# Designing a minibinder for a Nocardia DUF2931 family protein

The target, a DUF2931 family protein from Nocardia: MTTLADDGWIPVTSEQSGNGYRWRVWIDSEQQNFTFIEAFNEAGQMFSGGVGKQDVPDEGVRFWVGKDEGFPTFVGVWFDEAYPRMTIETTHRAVIIGAERTESHFGKRYYAMPLEEGEGLIAVVAGDVRKQYVSAPGIGSGETGFYPSDR

The starting minibinder: GKKYVKTPKERLRQAIYNALSAIRNEKSKLTEEQKEEVIDKVMKEYEENGDKLTLKQLLKAIRKYANEVAAKNGKAPIDELPFAIVWDAN

Computed backbone of the complex, before any changes:
């Protein structure tokens, strides 16, 4: 009993791959609104996510950023399906995510991507909603959790 | 000096700490001592289950003990936890 499917999670993206990594987004649609990126490299796997309700309004847009040893930084997002698209803005690029690249599950569209070496998340944008990424050492920003180096 | 690599249990404790520290509802925020109490309880359950919990079991344990500690200390219920953890597939 080691797979997310066996643990009752539902995949909400296809498996994606790039640069020696594979990843997919999963949710627990039952009692909790948790959303996780499951990522694999040659040696192991990583789970990053756990976003659910907070006392901060989501406006139909959420993101999270996860990092740990052996994996690139991953950005995960969801947006209300009523938005025609979301843009992930980084220091290197703007990635536009529309209906043609996503599946709708429970009124939301989900996406995840690894960042390149030295690439930082700036913001996520859907419609007139813009959520800035704010990082802090050791502790996640508003929508995310962090795993800083303690050395 | 040499770089230190966290053990699996150290990674788990850190992941729980980070999740509890990411709570943004001011009425649900735990003190450092309260976070440590939650972590100790989750780790005890983890160890009693042979150093094994599925992701759902782990999240359920974190929510359970976080809400027990929150309620004991007059804090509002905790209904969401951001969480990230890595473990070796071997």

All structures and binding outcomes here are computed predictions, not experimental measurements.

## K3R, Y4I, R24E and A84K

What happens when the binder takes K3R, Y4I and R24E in its loops and A84K in its strand?

Result: The mutant ranks lower, so the starting design remains the baseline. Binder A84 originally rests against target Y147, while the other replaced residues make little or no contact. The mutant cannot be placed reliably on the target, leaving the cause unresolved.

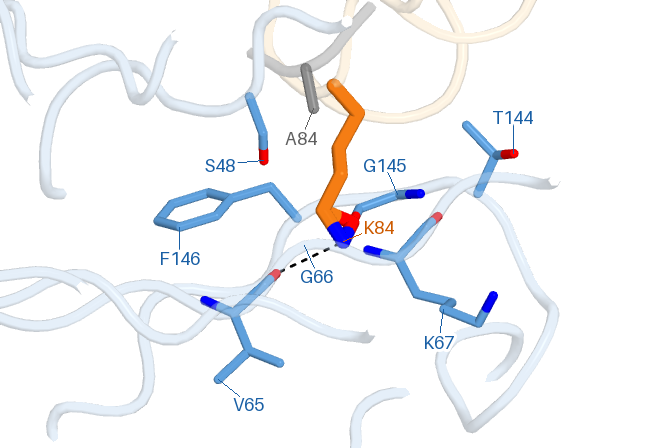
A84K, with the old side chain in gray, the new one in orange and target residues, including K67, T144 and F146, in blue. In every panel, a dashed line is a polar contact in that particular model; only those that persist from model to model count as bonds in the text.

## W87R

How does arginine compare with tryptophan late in the binder's strand?

Result: Predicted affinity increases greatly, and W87R enters the baseline. W87 has no lasting contact, whereas R87 lies against target M1, hydrogen-bonds to target S48 and pairs its backbone with target M46. Binder F83 and I85 also gain backbone hydrogen bonds to target G50 and S48, respectively. The flexible, polar arginine probably lets the binder's strand settle alongside the target's, as in a β-sheet.

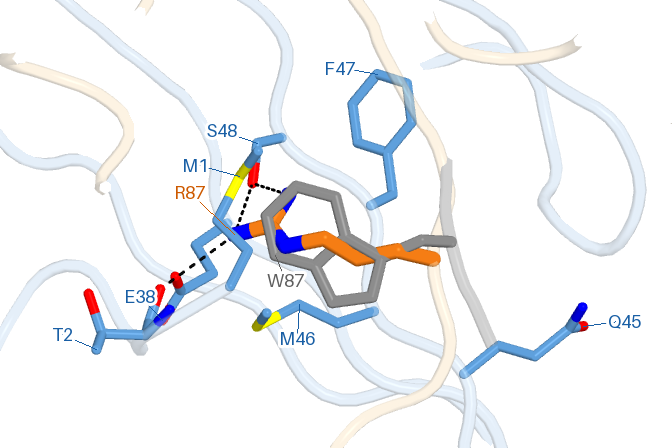
W87R with target M1, M46, F47 and S48.

## R87Y

What does tyrosine do at the same position?

Result: The modelled interface deteriorates sharply, and R87 stays. Tyrosine loses arginine's hydrogen bonds and only grazes target M46 and F47, and the binder shifts. Together with the tryptophan result, this suggests that the site accommodates aromatic rings poorly.

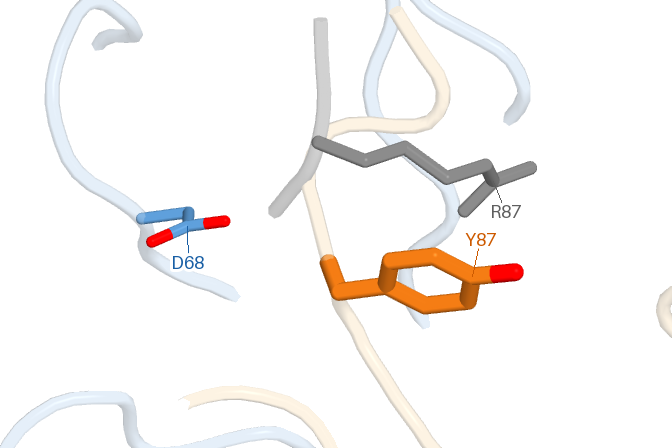
R87Y near target D68, with the old binder overlaid on the new pose.

## L53I, L59I, R63E and L81Y

What follows from combining L53I in a loop, L59I and R63E in the third helix, and L81Y in the strand?

Result: This mutant is predicted to bind much more weakly and is set aside. Binder L59 touches target W9, F34 and F36, but I59 misses F36. Binder Y81 keeps leucine's contact with target F34 and adds target K53. Binder position 53 stays out of contact, and E63 loses a faint touch on target Q32. The binder moves, and its F83 also loses target F36. Poorer aromatic packing may matter, but no replacement is isolated.

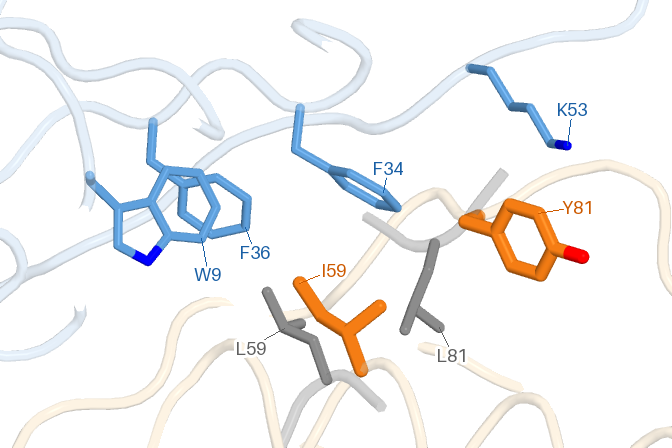
L81Y and L59I with target W9, F34, F36 and K53.

## I85Q

How does polar glutamine fare in place of a strand isoleucine?

Result: Predicted affinity decreases, so the baseline keeps I85. Both residues make the same backbone hydrogen bond with target S48, so the contacts do not explain the difference. Isoleucine's general preference for β-strands is one possibility.

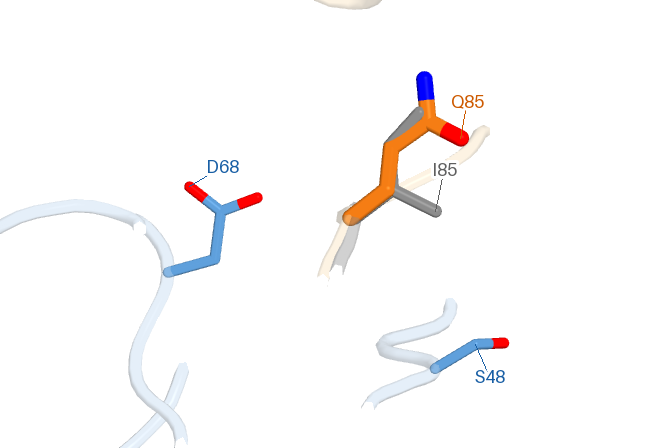
I85Q with target S48 and D68.

## K60L

What is the effect of exchanging lysine for leucine in the third helix?

Result: The modelled interface improves, and K60L is carried forward. K60 has no stable partner, while L60 sits against target F34, plausibly helping to cover that nonpolar ring. Elsewhere, binder A84 gains contact with target W64, although binder L81 loses target F34.

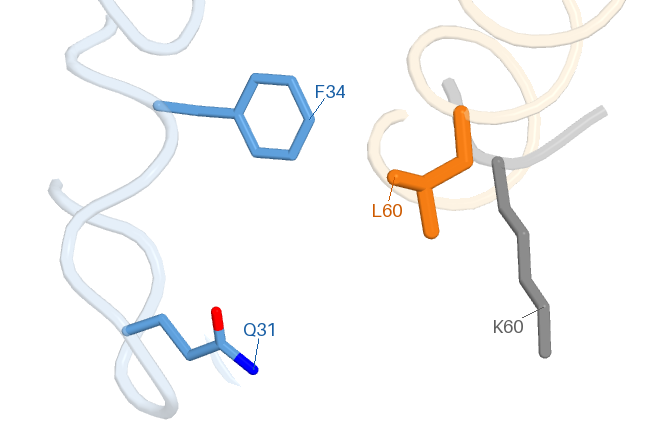
K60L with target Q31 and F34.

## A84M

What if a small strand alanine becomes methionine?

Result: The mutant ranks lower and is not adopted. A84 nestles against target F47 and W64, whereas M84 instead forms a backbone hydrogen bond with target G49. The binder shifts, and its L81 and F83 lose their backbone bonds to target G52 and G50. In this setting, the longer side chain seems to disturb strand pairing.

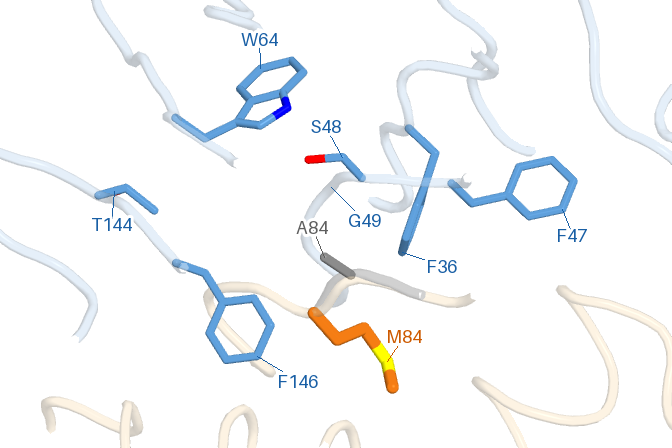
A84M with target F47, G49 and W64.

## P82D

How does the strand respond when proline becomes aspartate?

Result: Predicted affinity decreases steeply, leaving the baseline unchanged. P82 leans on target F146, but D82 merely brushes target G50 and R62, and binder A84 loses target W64. A short, charged side chain is probably a poor match for these aromatic surroundings.

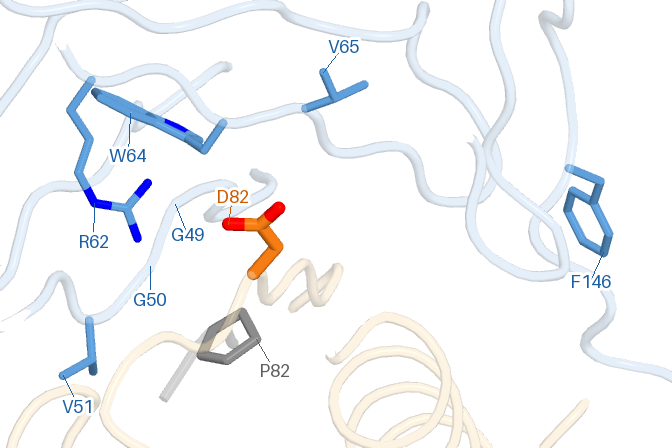
P82D with target G50, R62, W64 and F146.

## L55W, R87F, D88V and A89L

What comes of L55W in the third helix together with R87F, D88V and A89L around the strand's end?

Result: The modelled interface deteriorates greatly, and none of the replacements is kept. Binder W55 retains target L4 and F36 but loses leucine's contacts with target W9 and S48. Binder F87 and L89 lack their predecessors' backbone bonds to target M46 and G44, although V88 reaches target F71 as the binder moves. F87 fits the pattern of unfavorable aromatics at that position, but cannot be blamed alone.

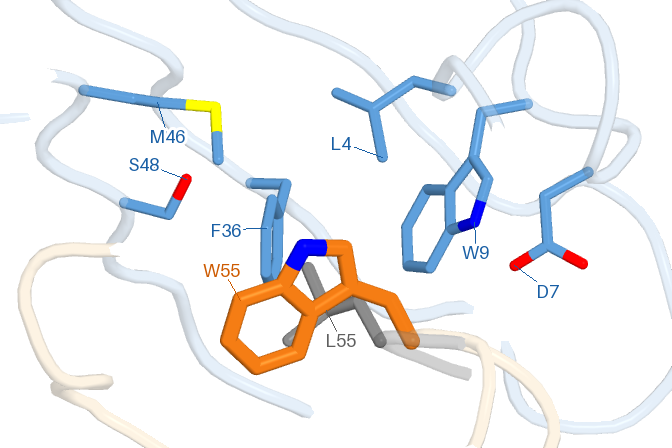
L55W with target L4, D7, W9 and F36.

## K9D, R63M, P82H and A84M

How do the helix replacements K9D and R63M combine with P82H and A84M in the strand?

Result: The mutant is predicted to bind more tightly, and all four replacements join the baseline. H82 trades proline's contact with target F146 for target V51, W64, T144 and Y147. M84 keeps alanine's contacts with target F47 and W64 and extends to G66, K67 and Y147. Binder position 9 remains out of contact, and M63 gives up arginine's contact with target F34.

Broader packing along the strand is a likely explanation, though no single replacement can take the credit. Since A84M alone ranks lower, its effect may depend on its neighbors.

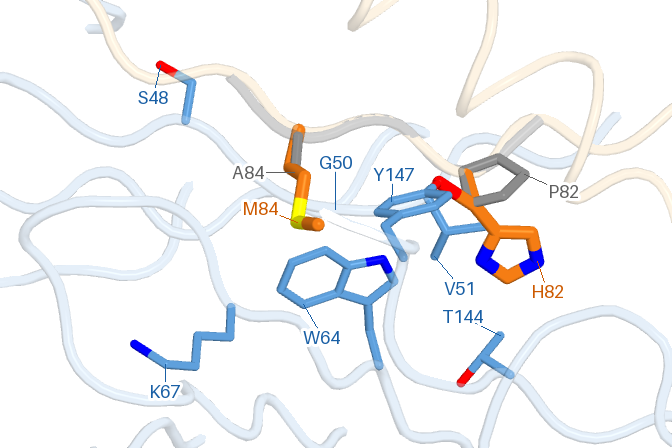
A84M and P82H with target V51, W64, K67, T144 and Y147.

## D79L

What does leucine do in place of aspartate in the loop before the strand?

Result: The ranking is essentially unchanged, and D79 stays. Both residues pair their backbone with target Q54. Leucine also touches target V56, but this added contact brings no evident benefit.

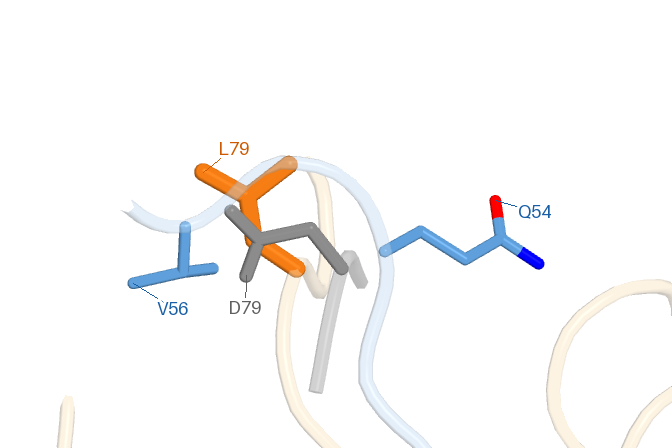
D79L with target Q54 and V56.

## E32Q, L59Q, L60Y and V86E

What happens with E32Q, L59Q and L60Y in the helices and V86E in the strand?

Result: The mutant ranks far lower and is dropped. In the baseline, binder L59 and L60 both cover target F34, binder V86 lies against target Q45, F47, D68 and F71, and binder E32 has no lasting contact. No dependable pose emerges for the mutant. Lost hydrophobic packing, or repulsion between binder E86 and target D68, is therefore only a possible cause.

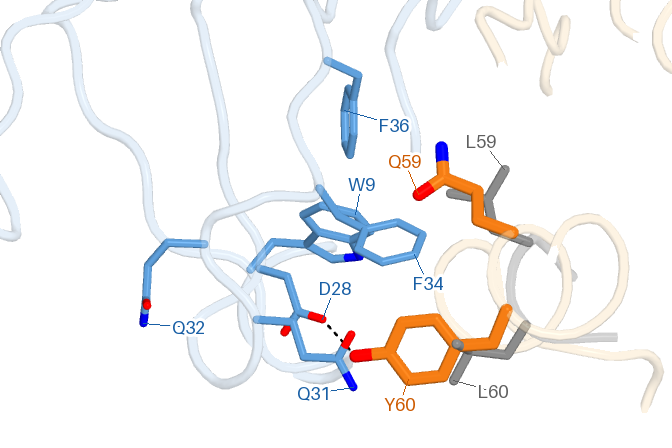
L59Q and L60Y with target W9, F34 and F36.

## A22L, L81E, F83I and I85A

How does the binder fare with A22L in its first helix and L81E, F83I and I85A along its strand?

Result: Much weaker binding is predicted, so the baseline holds. Binder A22 originally touches target Y147, and the three strand residues pair with target G52, G50 and S48, with binder F83 also meeting target F36. The replacements might undermine that pairing, but the mutant's placement is too uncertain to tell.

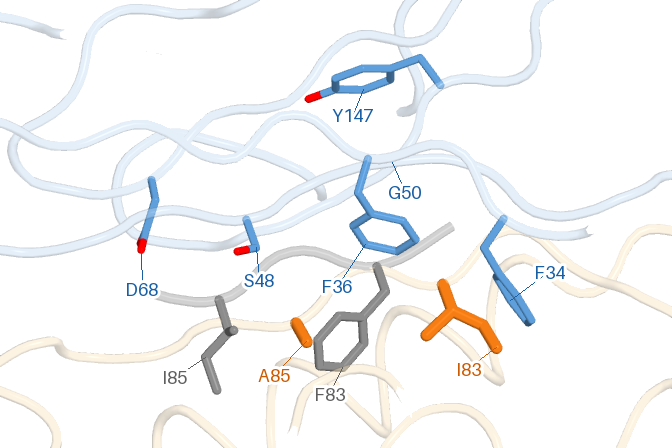
F83I and I85A with target F36, S48 and G50.

## L81N

What changes when the strand's leucine becomes asparagine?

Result: The modelled interface deteriorates severely, and L81 is retained. N81 touches target K53 but loses the backbone bond to target G52. The binder moves, breaking the backbone bond from its D79 to target Q54 and the salt bridge from its K56 to target E30. Leucine may help hold this end of the strand in position.

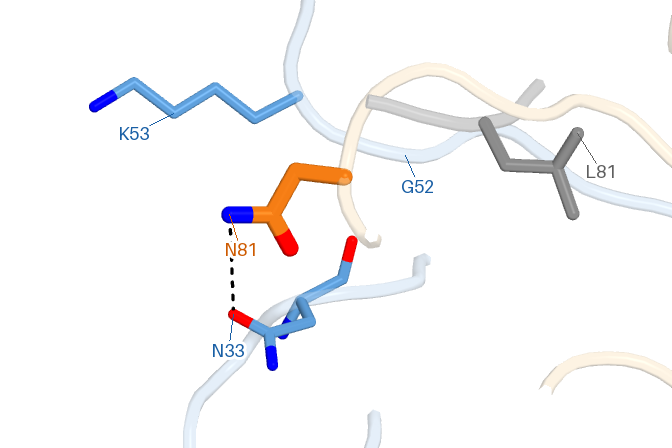
L81N with target N33, G52 and K53, the old binder superimposed on the new pose.

## Y17D

How does aspartate compare with tyrosine in the first helix?

Result: Predicted affinity stays about level, and the baseline keeps Y17. Tyrosine rests against target R151, while aspartate has no steady partner, suggesting that this contact is dispensable. Binder R24 also comes near the similarly charged target R62 without an apparent net cost.

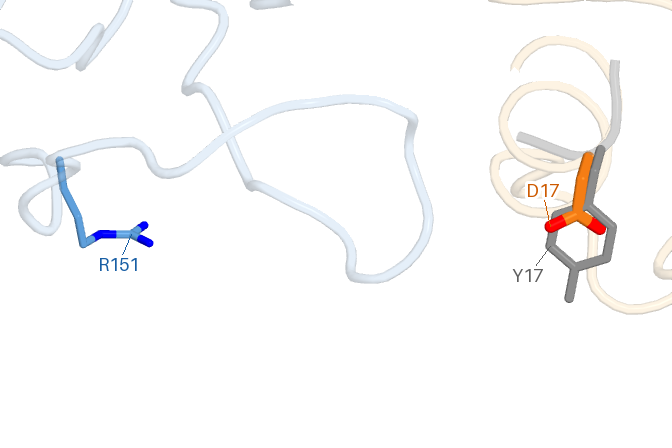
Y17D with target R151.

## L60R

What does arginine do in place of leucine at position 60 of the third helix?

Result: The mutant ranks about the same, so L60 remains. R60 exchanges packing against target F34 for a salt bridge with target E30. Meanwhile, binder K56 loses its own bridge to that glutamate, and binder M84 loses target Y147. The gain and losses may balance. Unlike the original lysine, both leucine and arginine find a partner here.

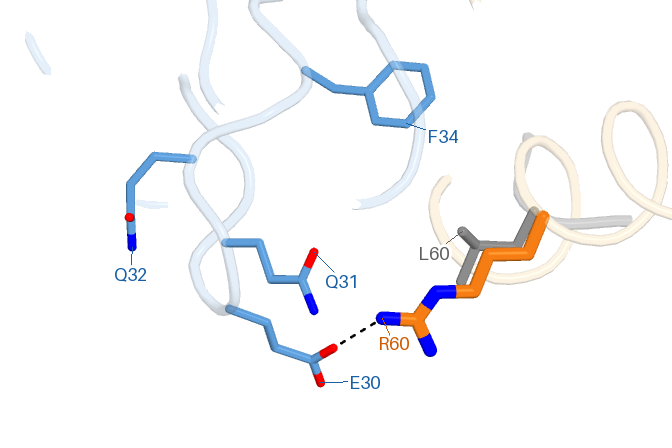
L60R with target E30 and F34.

## The final design

The best design overall carries K9D, K60L, R63M, P82H, A84M and W87R. It ranks far higher than the start, and its interface is predicted with confidence.

Its sequence: GKKYVKTPDERLRQAIYNALSAIRNEKSKLTEEQKEEVIDKVMKEYEENGDKLTLKQLLLAIMKYANEVAAKNGKAPIDELHFMIVRDAN

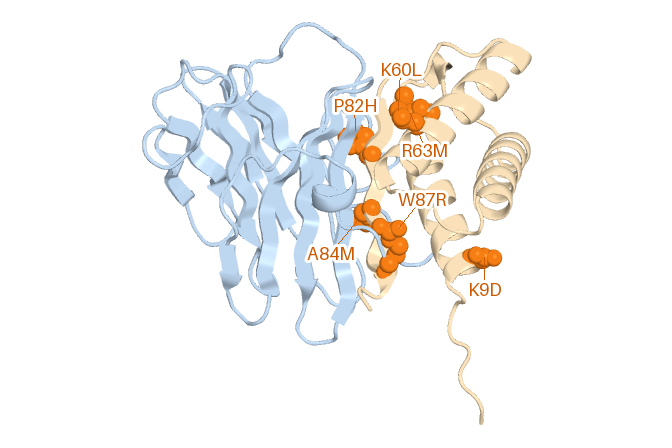
The final complex, with the target in pale blue, the binder in pale orange and side chains that differ from the start as orange spheres.

## What this target wants from a binder

The predictions favor a binder strand paired along the target's G44 to Q54 segment, with backbone hydrogen bonds from binder positions 79, 81, 83, 85, 87 and 89. Side chains still matter there: arginine is strongly preferred to tryptophan or tyrosine at 87, leucine is strongly preferred to asparagine at 81, and isoleucine ranks above glutamine at 85. Between these positions, binder H82, M84 and V86 cover a surface that includes target F47, W64, F71 and Y147, although H82 and M84 are supported only as part of a combination.

The binder's third helix supplies another anchor. Its leucines at 55, 59 and 60, joined by F83 from the strand, cover the aromatic patch of target W9, F34 and F36, while its K56 forms salt bridges with target D28 and E30. Of these binder positions, only 60 is tested alone, and it accepts leucine or arginine. Binder positions 17 and 79 tolerate the replacements tried.

The predictions argue against aromatic rings at binder position 87, aspartate at 82, polar amides at 81 or 85, and added bulk that pulls the strand out of its pairing.